The starting design is an 82-residue minibinder that lies against cytidine deaminase from the Terrabacteria group, using two helices, nearby loops and its C-terminal tail. All structures here are predicted, and every verdict on binding is computed from them rather than measured.

Target sequence: MKDKLIKLLENSYSPYSHFRVAAIVVTKDGHEFNGVNVENASYGATICAERSAILSAISAGYKRYDFEALYVMCDSDKIGLPCFVCRSVISEMMEPNKLVHALNPNGEEIAYTVSELCPHPFSDKDLK

Starting binder: MSVEVEVRDGRAHLTVRFDDDDGRPRTITMPIAIGEDGKVDVGSSEEFYEATVPLSAPLEYEIEDRMADALAAAGLEMIPIP

The two are predicted to dock like this:
Amino acid sequence: MKDKLIKLLENSYSPYSHFRVAAIVVTKDGHEFNGVNVENASYGATICAERSAILSAISAGYKRYDFEALYVMCDSDKIGLPCFVCRSVISEMMEPNKLVHALNPNGEEIAYTVSELCPHPFSDKDLK
Amino acid sequence: MSVEVEVRDGRAHLTVRFDDDDGRPRTITMPIAIGEDGKVDVGSSEEFYEATVPLSAPLEYEIEDRMADALAAAGLEMIPIP
């Protein structure tokens, strides 16, 4: 997984932060979908790598809860965690017990469950 | 731009004062739990997200850099947002 993520970092579009991020989402049937961060001059239009990977899988015909694991690598010695909006997308699409693996290029890794990243997600239960 | 950090009740209370892209003064106030390791998970903050989503990318990344510096000066560490 690490070597795939390192190669994928090269495809990042990050001219504003210079901070490359790659993600791979693994489906329950074992397929992989790639994502990289795609920055925008308007910050709110930026698509993070995690969300890019999930959207690619949905575009390929996968559905909510078809995902086994998510792997995220930032091009840094430190291990980062998804931003607020990406946690919302992750919690919408992945079951609470699935793992999100945060890596660095040196191979250090921390894994969290979806529920650990977003313990109080906004959900359809909050809608009328 | 200024960033102030106040530590109380196990939380980092960050106050960010800046001019937005139109030159209007803005303030972001964020109480964020301090992890046992002294790490501060700014990415978990709805307040940070809501305040930064309308900004230009260069301004948002400057805010992140200044918060990381202010947290470091307080003996804390900002968790990077990928």

In the loop before the first helix, binder D41 forms a salt bridge with target R87, and binder G43 makes a backbone hydrogen bond with target F84. Binder V53, L55 and A57 bond backbone to backbone with target G44, Y43 and A41, respectively. On the second helix, binder Y61 hydrogen-bonds to target E39, while the tail runs along target residues 78 to 83. Each step mutates the reference, meaning the best binder so far.

What happens with S45→Q before the first helix and P80→Y and I81→M in the tail?

Predicted binding is greatly reduced, and the mutations are dropped. In the reference, binder P80 rests against target F19, K78 and G80, binder I81 meets target C83, and binder S45 only grazes target F84. The variant cannot be placed reliably. Replacing the rigid proline may disturb the tail, though no mutation is isolated.

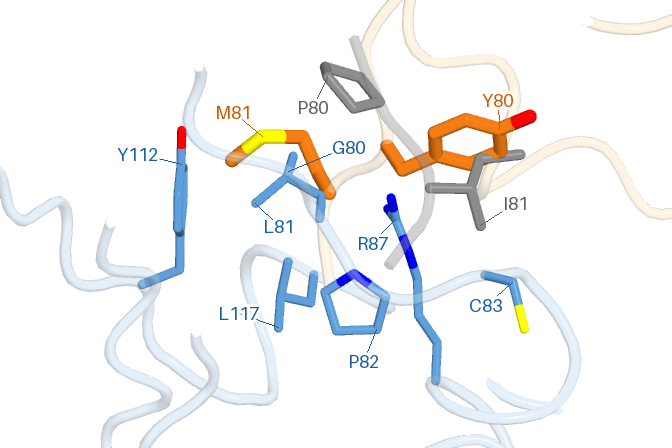
P80→Y and I81→M overlaid on the reference pose near target L81 and C83, with old side chains gray, new ones orange and target residues blue. These views use one predicted model apiece and draw its polar contacts as dashes; the discussion ignores those that don't recur across predictions.

How does the binder fare with D41→M in the loop and A57→F and Y61→K on the second helix?

It comes out far behind in the prediction, with no dependable pose. Methionine cannot form the salt bridge to target R87, phenylalanine needs much more room than alanine beside target Y16 and A41, and lysine lacks tyrosine's ring. Any of these could contribute, and none is kept.

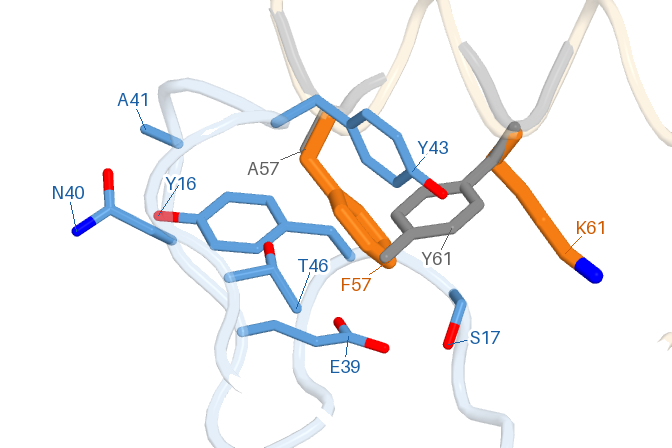
A57→F and Y61→K overlaid on the reference pose beside target Y16, E39 and A41.

What follows from V53→E on the first helix and P82→V at the tail's tip?

The variant is predicted to bind far more tightly and becomes the reference. Binder E53 keeps the backbone bond to target G44 and now packs against it too. Binder V82 retains the proline's contacts, adds target F19 and V72, and gains a backbone bond to target L81. Unlike proline, valine has a backbone NH to donate, which plausibly helps, but the two mutations share the credit.

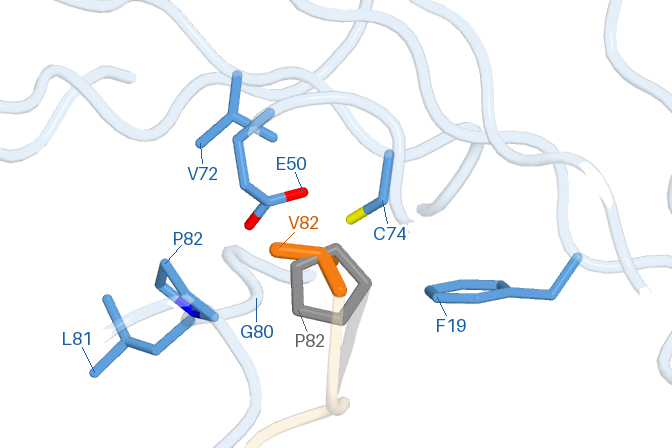
P82→V among target F19, V72, C74 and L81.

Do the loop mutations E36→R and G38→N make a difference?

Predicted binding is essentially unchanged, so the reference stands. Neither position holds a lasting contact with the target before or after, which may be why even a charge reversal is tolerated.

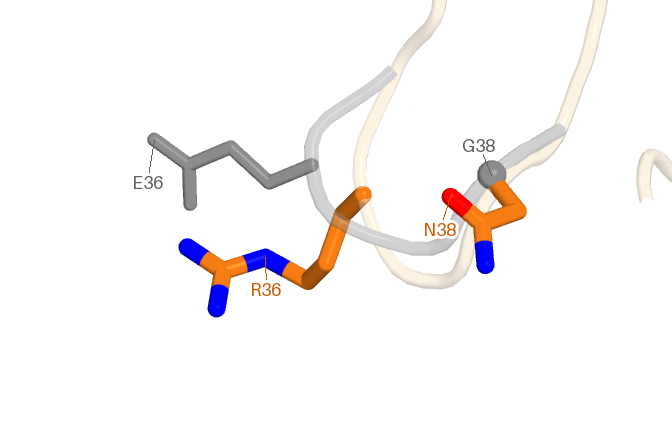
E36→R and G38→N, with no target residue near enough to draw.

What of G43→Y in the loop, Y61→T on the second helix and I81→H in the tail?

Together they are predicted to be strongly deleterious and are discarded. No trustworthy placement emerges. Tyrosine may crowd the backbone bond to target F84, threonine is probably too short to reach target E39, and histidine puts a polar ring where isoleucine met target C83.

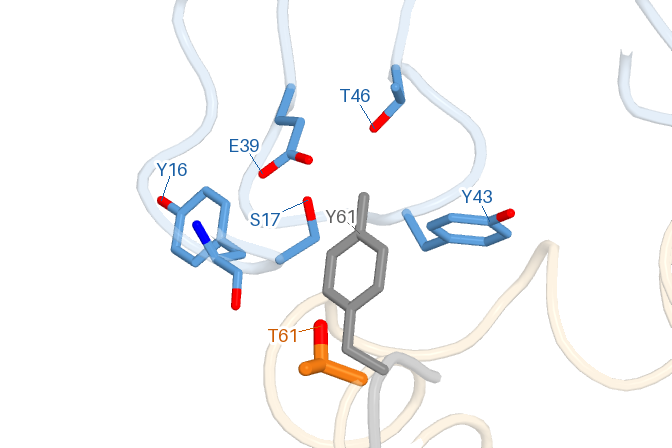
Y61→T beside target Y16, S17, E39 and Y43.

How does E36→R behave when paired with its loop neighbor D37→A?

The pair is predicted to be neutral and is not retained. Both positions again lack steady target contacts, suggesting that these acidic side chains contribute little to the interface.

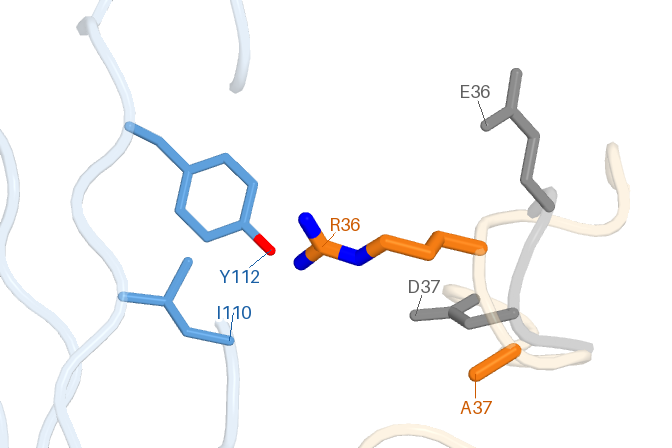
E36→R and D37→A, with target I110 and Y112.

Suppose the second helix takes P58→L and E60→F: what changes?

The variant comes out about level in the prediction, leaving the reference in place. Leucine lies against target Y16 as proline did, and phenylalanine replaces glutamate against target Y43. Elsewhere, binder P80 loses touch with target F19. The added hydrophobic surface finds no new partner.

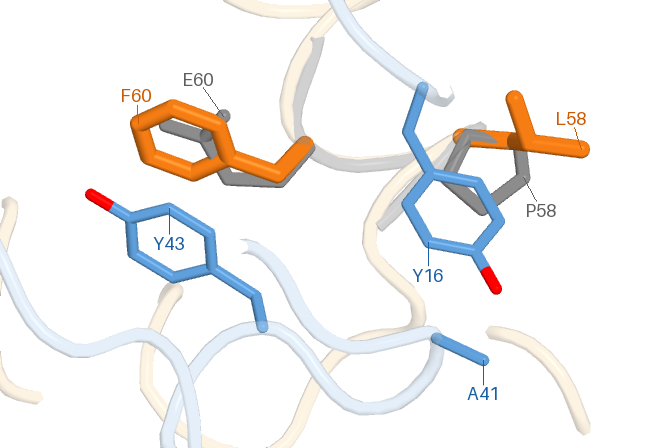
P58→L and E60→F near target Y16, A41 and Y43.

And if that helix takes E60→D and Y61→R instead?

Predicted binding is reduced, and both are rejected. Binder D60 still touches target Y43, as binder T52 now does. Arginine, however, keeps only target S17, giving up the tyrosine's packing with target Y16, E39 and Y43 and its hydrogen bond. An opposite charge near target E39 seems a poor substitute for a ring tipped with a hydroxyl, although E60→D may also cost something.

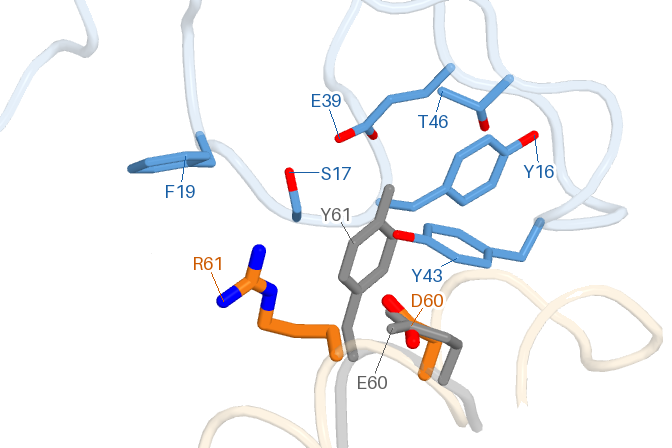
Y61→R and E60→D beside target Y16, S17, E39 and Y43.

What is the effect of S44→A, E53→D and L55→F, in and around the first helix?

This binder is predicted to bind more weakly and is set aside. The backbone bonds to target G44 and Y43 survive, and binder position 44 remains marginal. The shorter aspartate loses glutamate's packing against target G44, a possible cause, while phenylalanine adds bulk without gaining a contact.

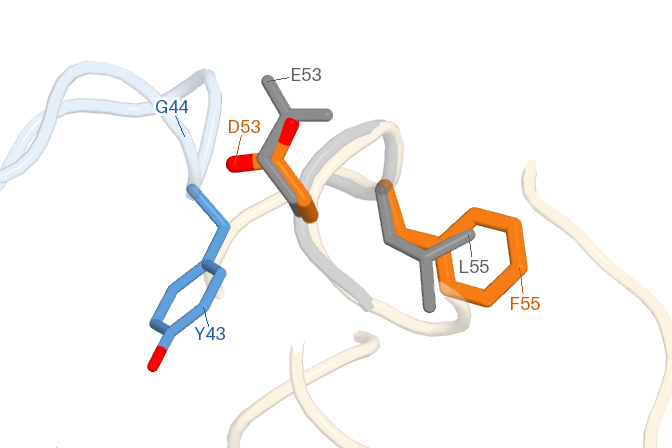
L55→F and E53→D next to target Y43 and G44.

Where do D37→A in the loop, S56→D between the helices and V82→T in the tail leave the design?

It comes out ahead in the prediction, and all three enter the reference. Threonine resembles valine in shape and still packs with target V21, V72 and C74, though contacts with target F19 and P82 lapse. It adds hydrogen bonds to target E50 and the backbone of target L81, so a hydroxyl appears to suit this partly polar pocket. Binder A37 has no steady contact, and binder D56 only brushes target A41 and Y43. That makes threonine the likeliest contributor without proving it.

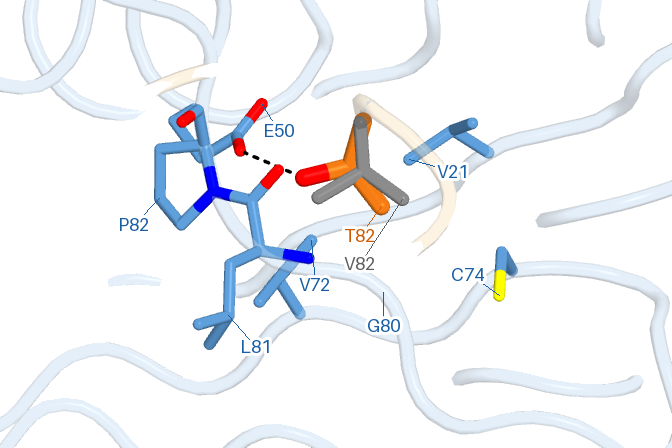
V82→T among target V21, E50, V72, C74 and L81.

What do D41→W in the loop and E53→T and E60→I on the helices bring?

Predicted binding falls sharply, so the reference holds. Tryptophan reaches target L81, P82, R87 and L117 and bonds to the backbone of target P82, but forfeits the salt bridge. Threonine loses the packing on target G44, and binder Y61 loses its bond to target E39. Isoleucine still meets target Y43. New contacts, including some from binder S44, T52 and E64, apparently cannot repay the losses.

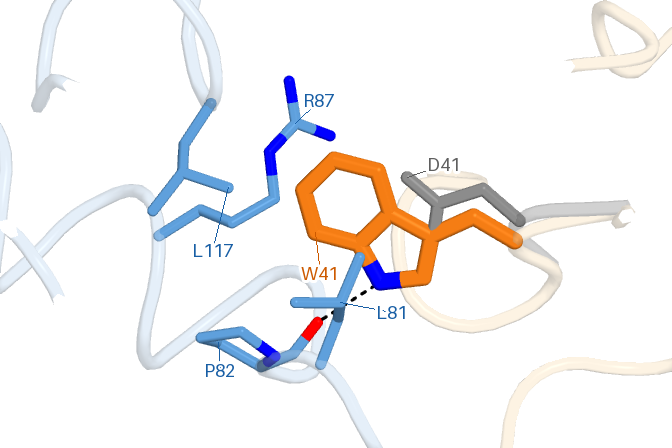
D41→W beside target L81, P82, R87 and L117.

How do E46→A on the first helix and A57→D on the second compare with the reference?

They come out far behind in the prediction and are dropped. Binder A46 keeps target F84 but loses target K125. Binder D57 leaves target Y16 for target N40 and a hydrogen bond to target T46, while binder E53 and L55 lose their backbone bonds to target G44 and Y43. A larger, charged residue at binder position 57 may pry these backbones apart.

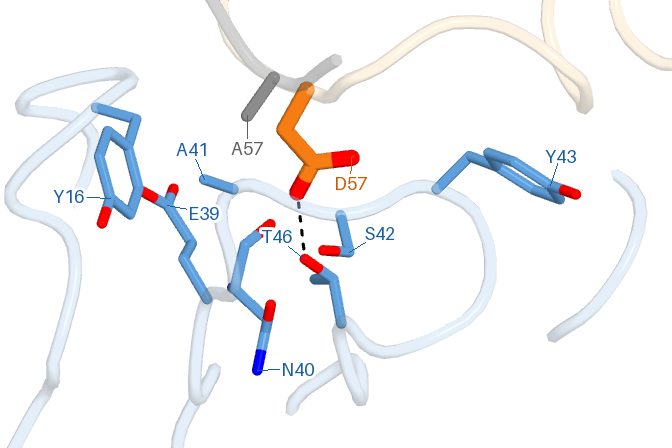
A57→D near target Y16, N40, A41 and T46.

What if the tail carries E77→K and P80→I?

Much weaker binding is predicted, and neither is kept. The variant has no reliable pose to inspect. Lysine brings a like charge near target K78, which glutamate only skimmed, and isoleucine removes a proline ring that may shape the tail for its backbone bond to target L81.

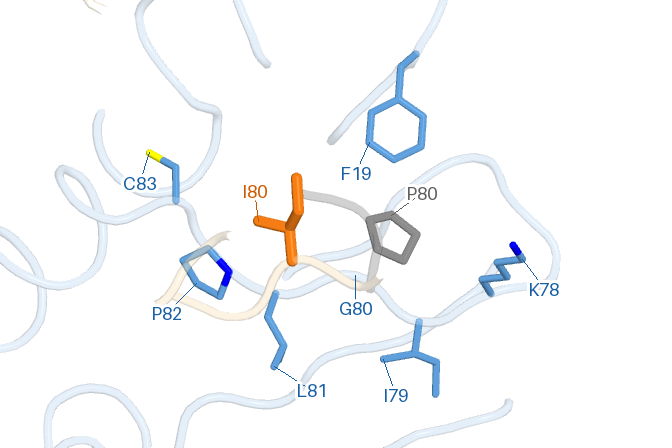
P80→I overlaid on the reference pose near target F19, K78, G80 and L81.

What results from the reversions D56→S and T82→V, together with E64→Q on the second helix?

The set is predicted to be deleterious, and the reference stays. Valine regains target F19 and P82 but loses threonine's side-chain bonds to target E50 and L81. Binder positions 56 and 64 remain at the fringe of the interface. This supports a role for the hydroxyl, although binder positions 56 and 82 have again changed together.

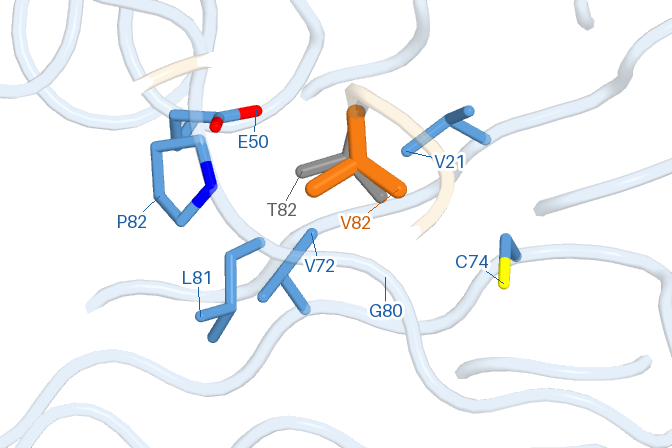
T82→V among target V21, E50, V72 and L81.

How does the binder respond to G43→N and D56→S in its loops, plus E60→D on the second helix?

Its predicted binding is greatly reduced, and the mutations are discarded. Asparagine bonds to the backbone of target L81 and P82, but glycine's backbone bond to target F84 disappears. The other two positions keep their contacts, and binder T52 gains target Y43. Glycine may permit a close approach that a side chain prevents, which would also fit the step containing G43→Y.

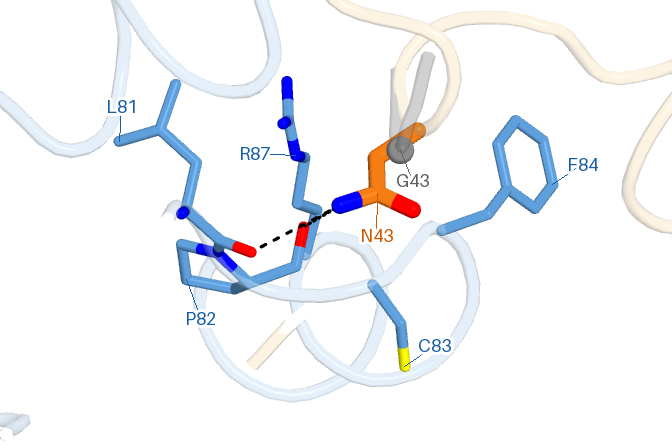
G43→N beside target L81, P82, C83 and F84.

What comes of S44→G in the loop with E50→Q and E60→R on the helices?

There is no appreciable change in predicted binding, and the reference is retained. Binder position 44 stays peripheral, and binder position 50 has no steady partner. Arginine adds a hydrogen bond to target Y43 without evident benefit, perhaps because ordering a long, flexible side chain has its own cost.

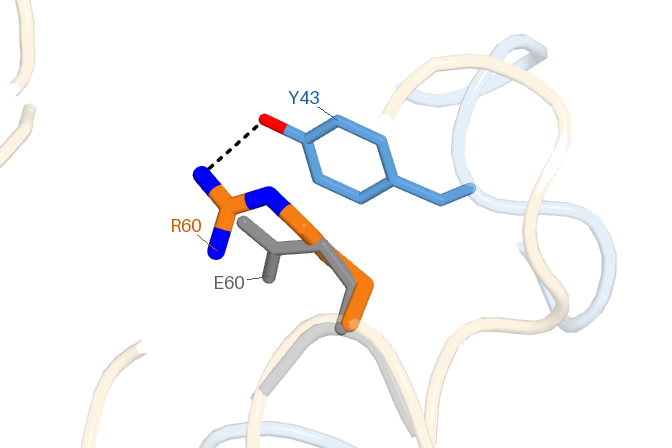
E60→R next to target Y43.

How do E60→F on the second helix and E77→K in the tail work together?

They are predicted to be neutral and are not carried forward. Phenylalanine maintains the contact with target Y43, and lysine loses only a glancing one with target K78. Since E77→K is tolerated here, P80→I is the likelier cause of the earlier drop when those two were paired.

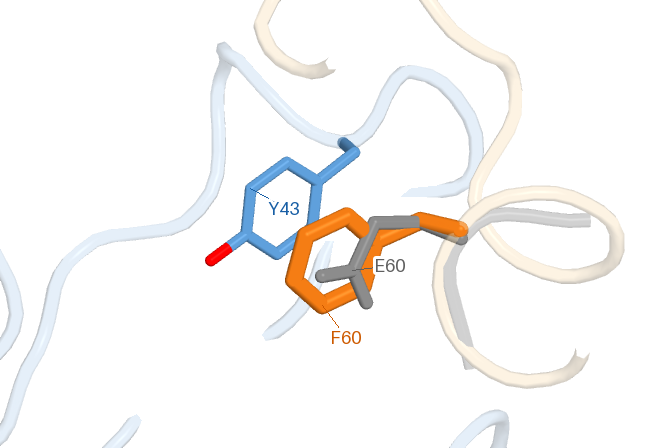
E60→F next to target Y43.

What about A57→K and E60→D on the second helix, with E77→D in the tail?

The variant is predicted to bind far more weakly and is rejected. Binder D77 gains a salt bridge to target K78, but binder D60 loses target Y43, and binder K57 trades target Y16 for target T46. As with A57→D, the backbone bonds from binder E53 and L55 vanish. The same loss with opposite charges suggests that size is the problem at binder position 57.

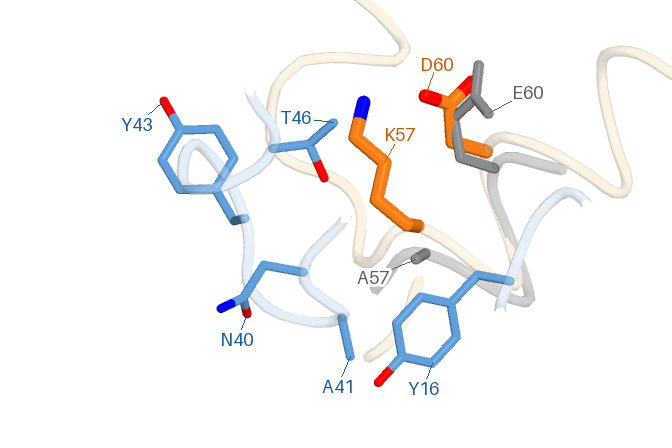
A57→K and E60→D near target Y16, A41, Y43 and T46.

The best design overall carries V53→E, D37→A, S56→D and P82→T, reached by way of valine. It comes out far ahead of the start in the prediction, with a confidently modelled interface.

Its sequence: MSVEVEVRDGRAHLTVRFDDDDGRPRTITMPIAIGEAGKVDVGSSEEFYEATEPLDAPLEYEIEDRMADALAAAGLEMIPIT

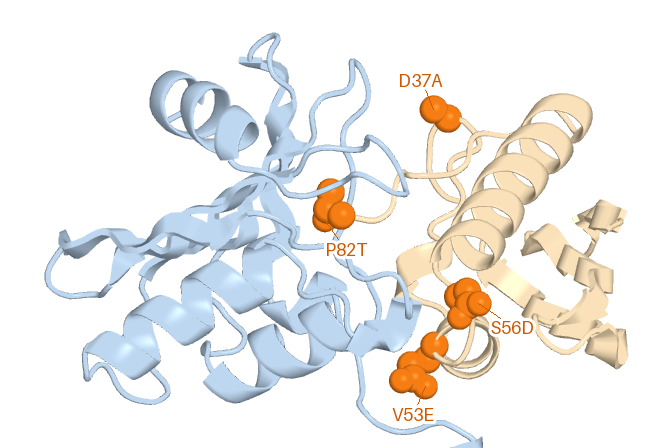
The whole final complex, with the target pale blue, the binder pale orange and side chains that differ from the start as orange spheres.

Against this target, the predictions favor close backbone pairing supported by a few well-fitted side chains, although each position's role is inferred from combined mutations. They favor glycine at binder position 43, against target F84, and alanine at binder position 57, where a small side chain appears to let binder E53 and L55 bond to target G44 and Y43. Binder D41 supplies an acid for target R87, binder Y61 a ring and hydroxyl for target Y16 and E39, and binder E53 the reach to pack on target G44. Binder E46 and Y49 cover target F84.

In the binder's tail, the favored pattern is proline at 80 between hydrophobic residues, then a small branched residue at 82, preferably threonine for its bond to target E50. Binder positions 36 to 38, 50 and 77 look permissive, and position 60 accepts phenylalanine or arginine, whereas aspartate there appears only in variants predicted to bind more weakly. The predictions argue against enlarging binder positions 43 or 57, replacing binder D41, Y61 or P80, or gaining side-chain contacts at the expense of backbone hydrogen bonds.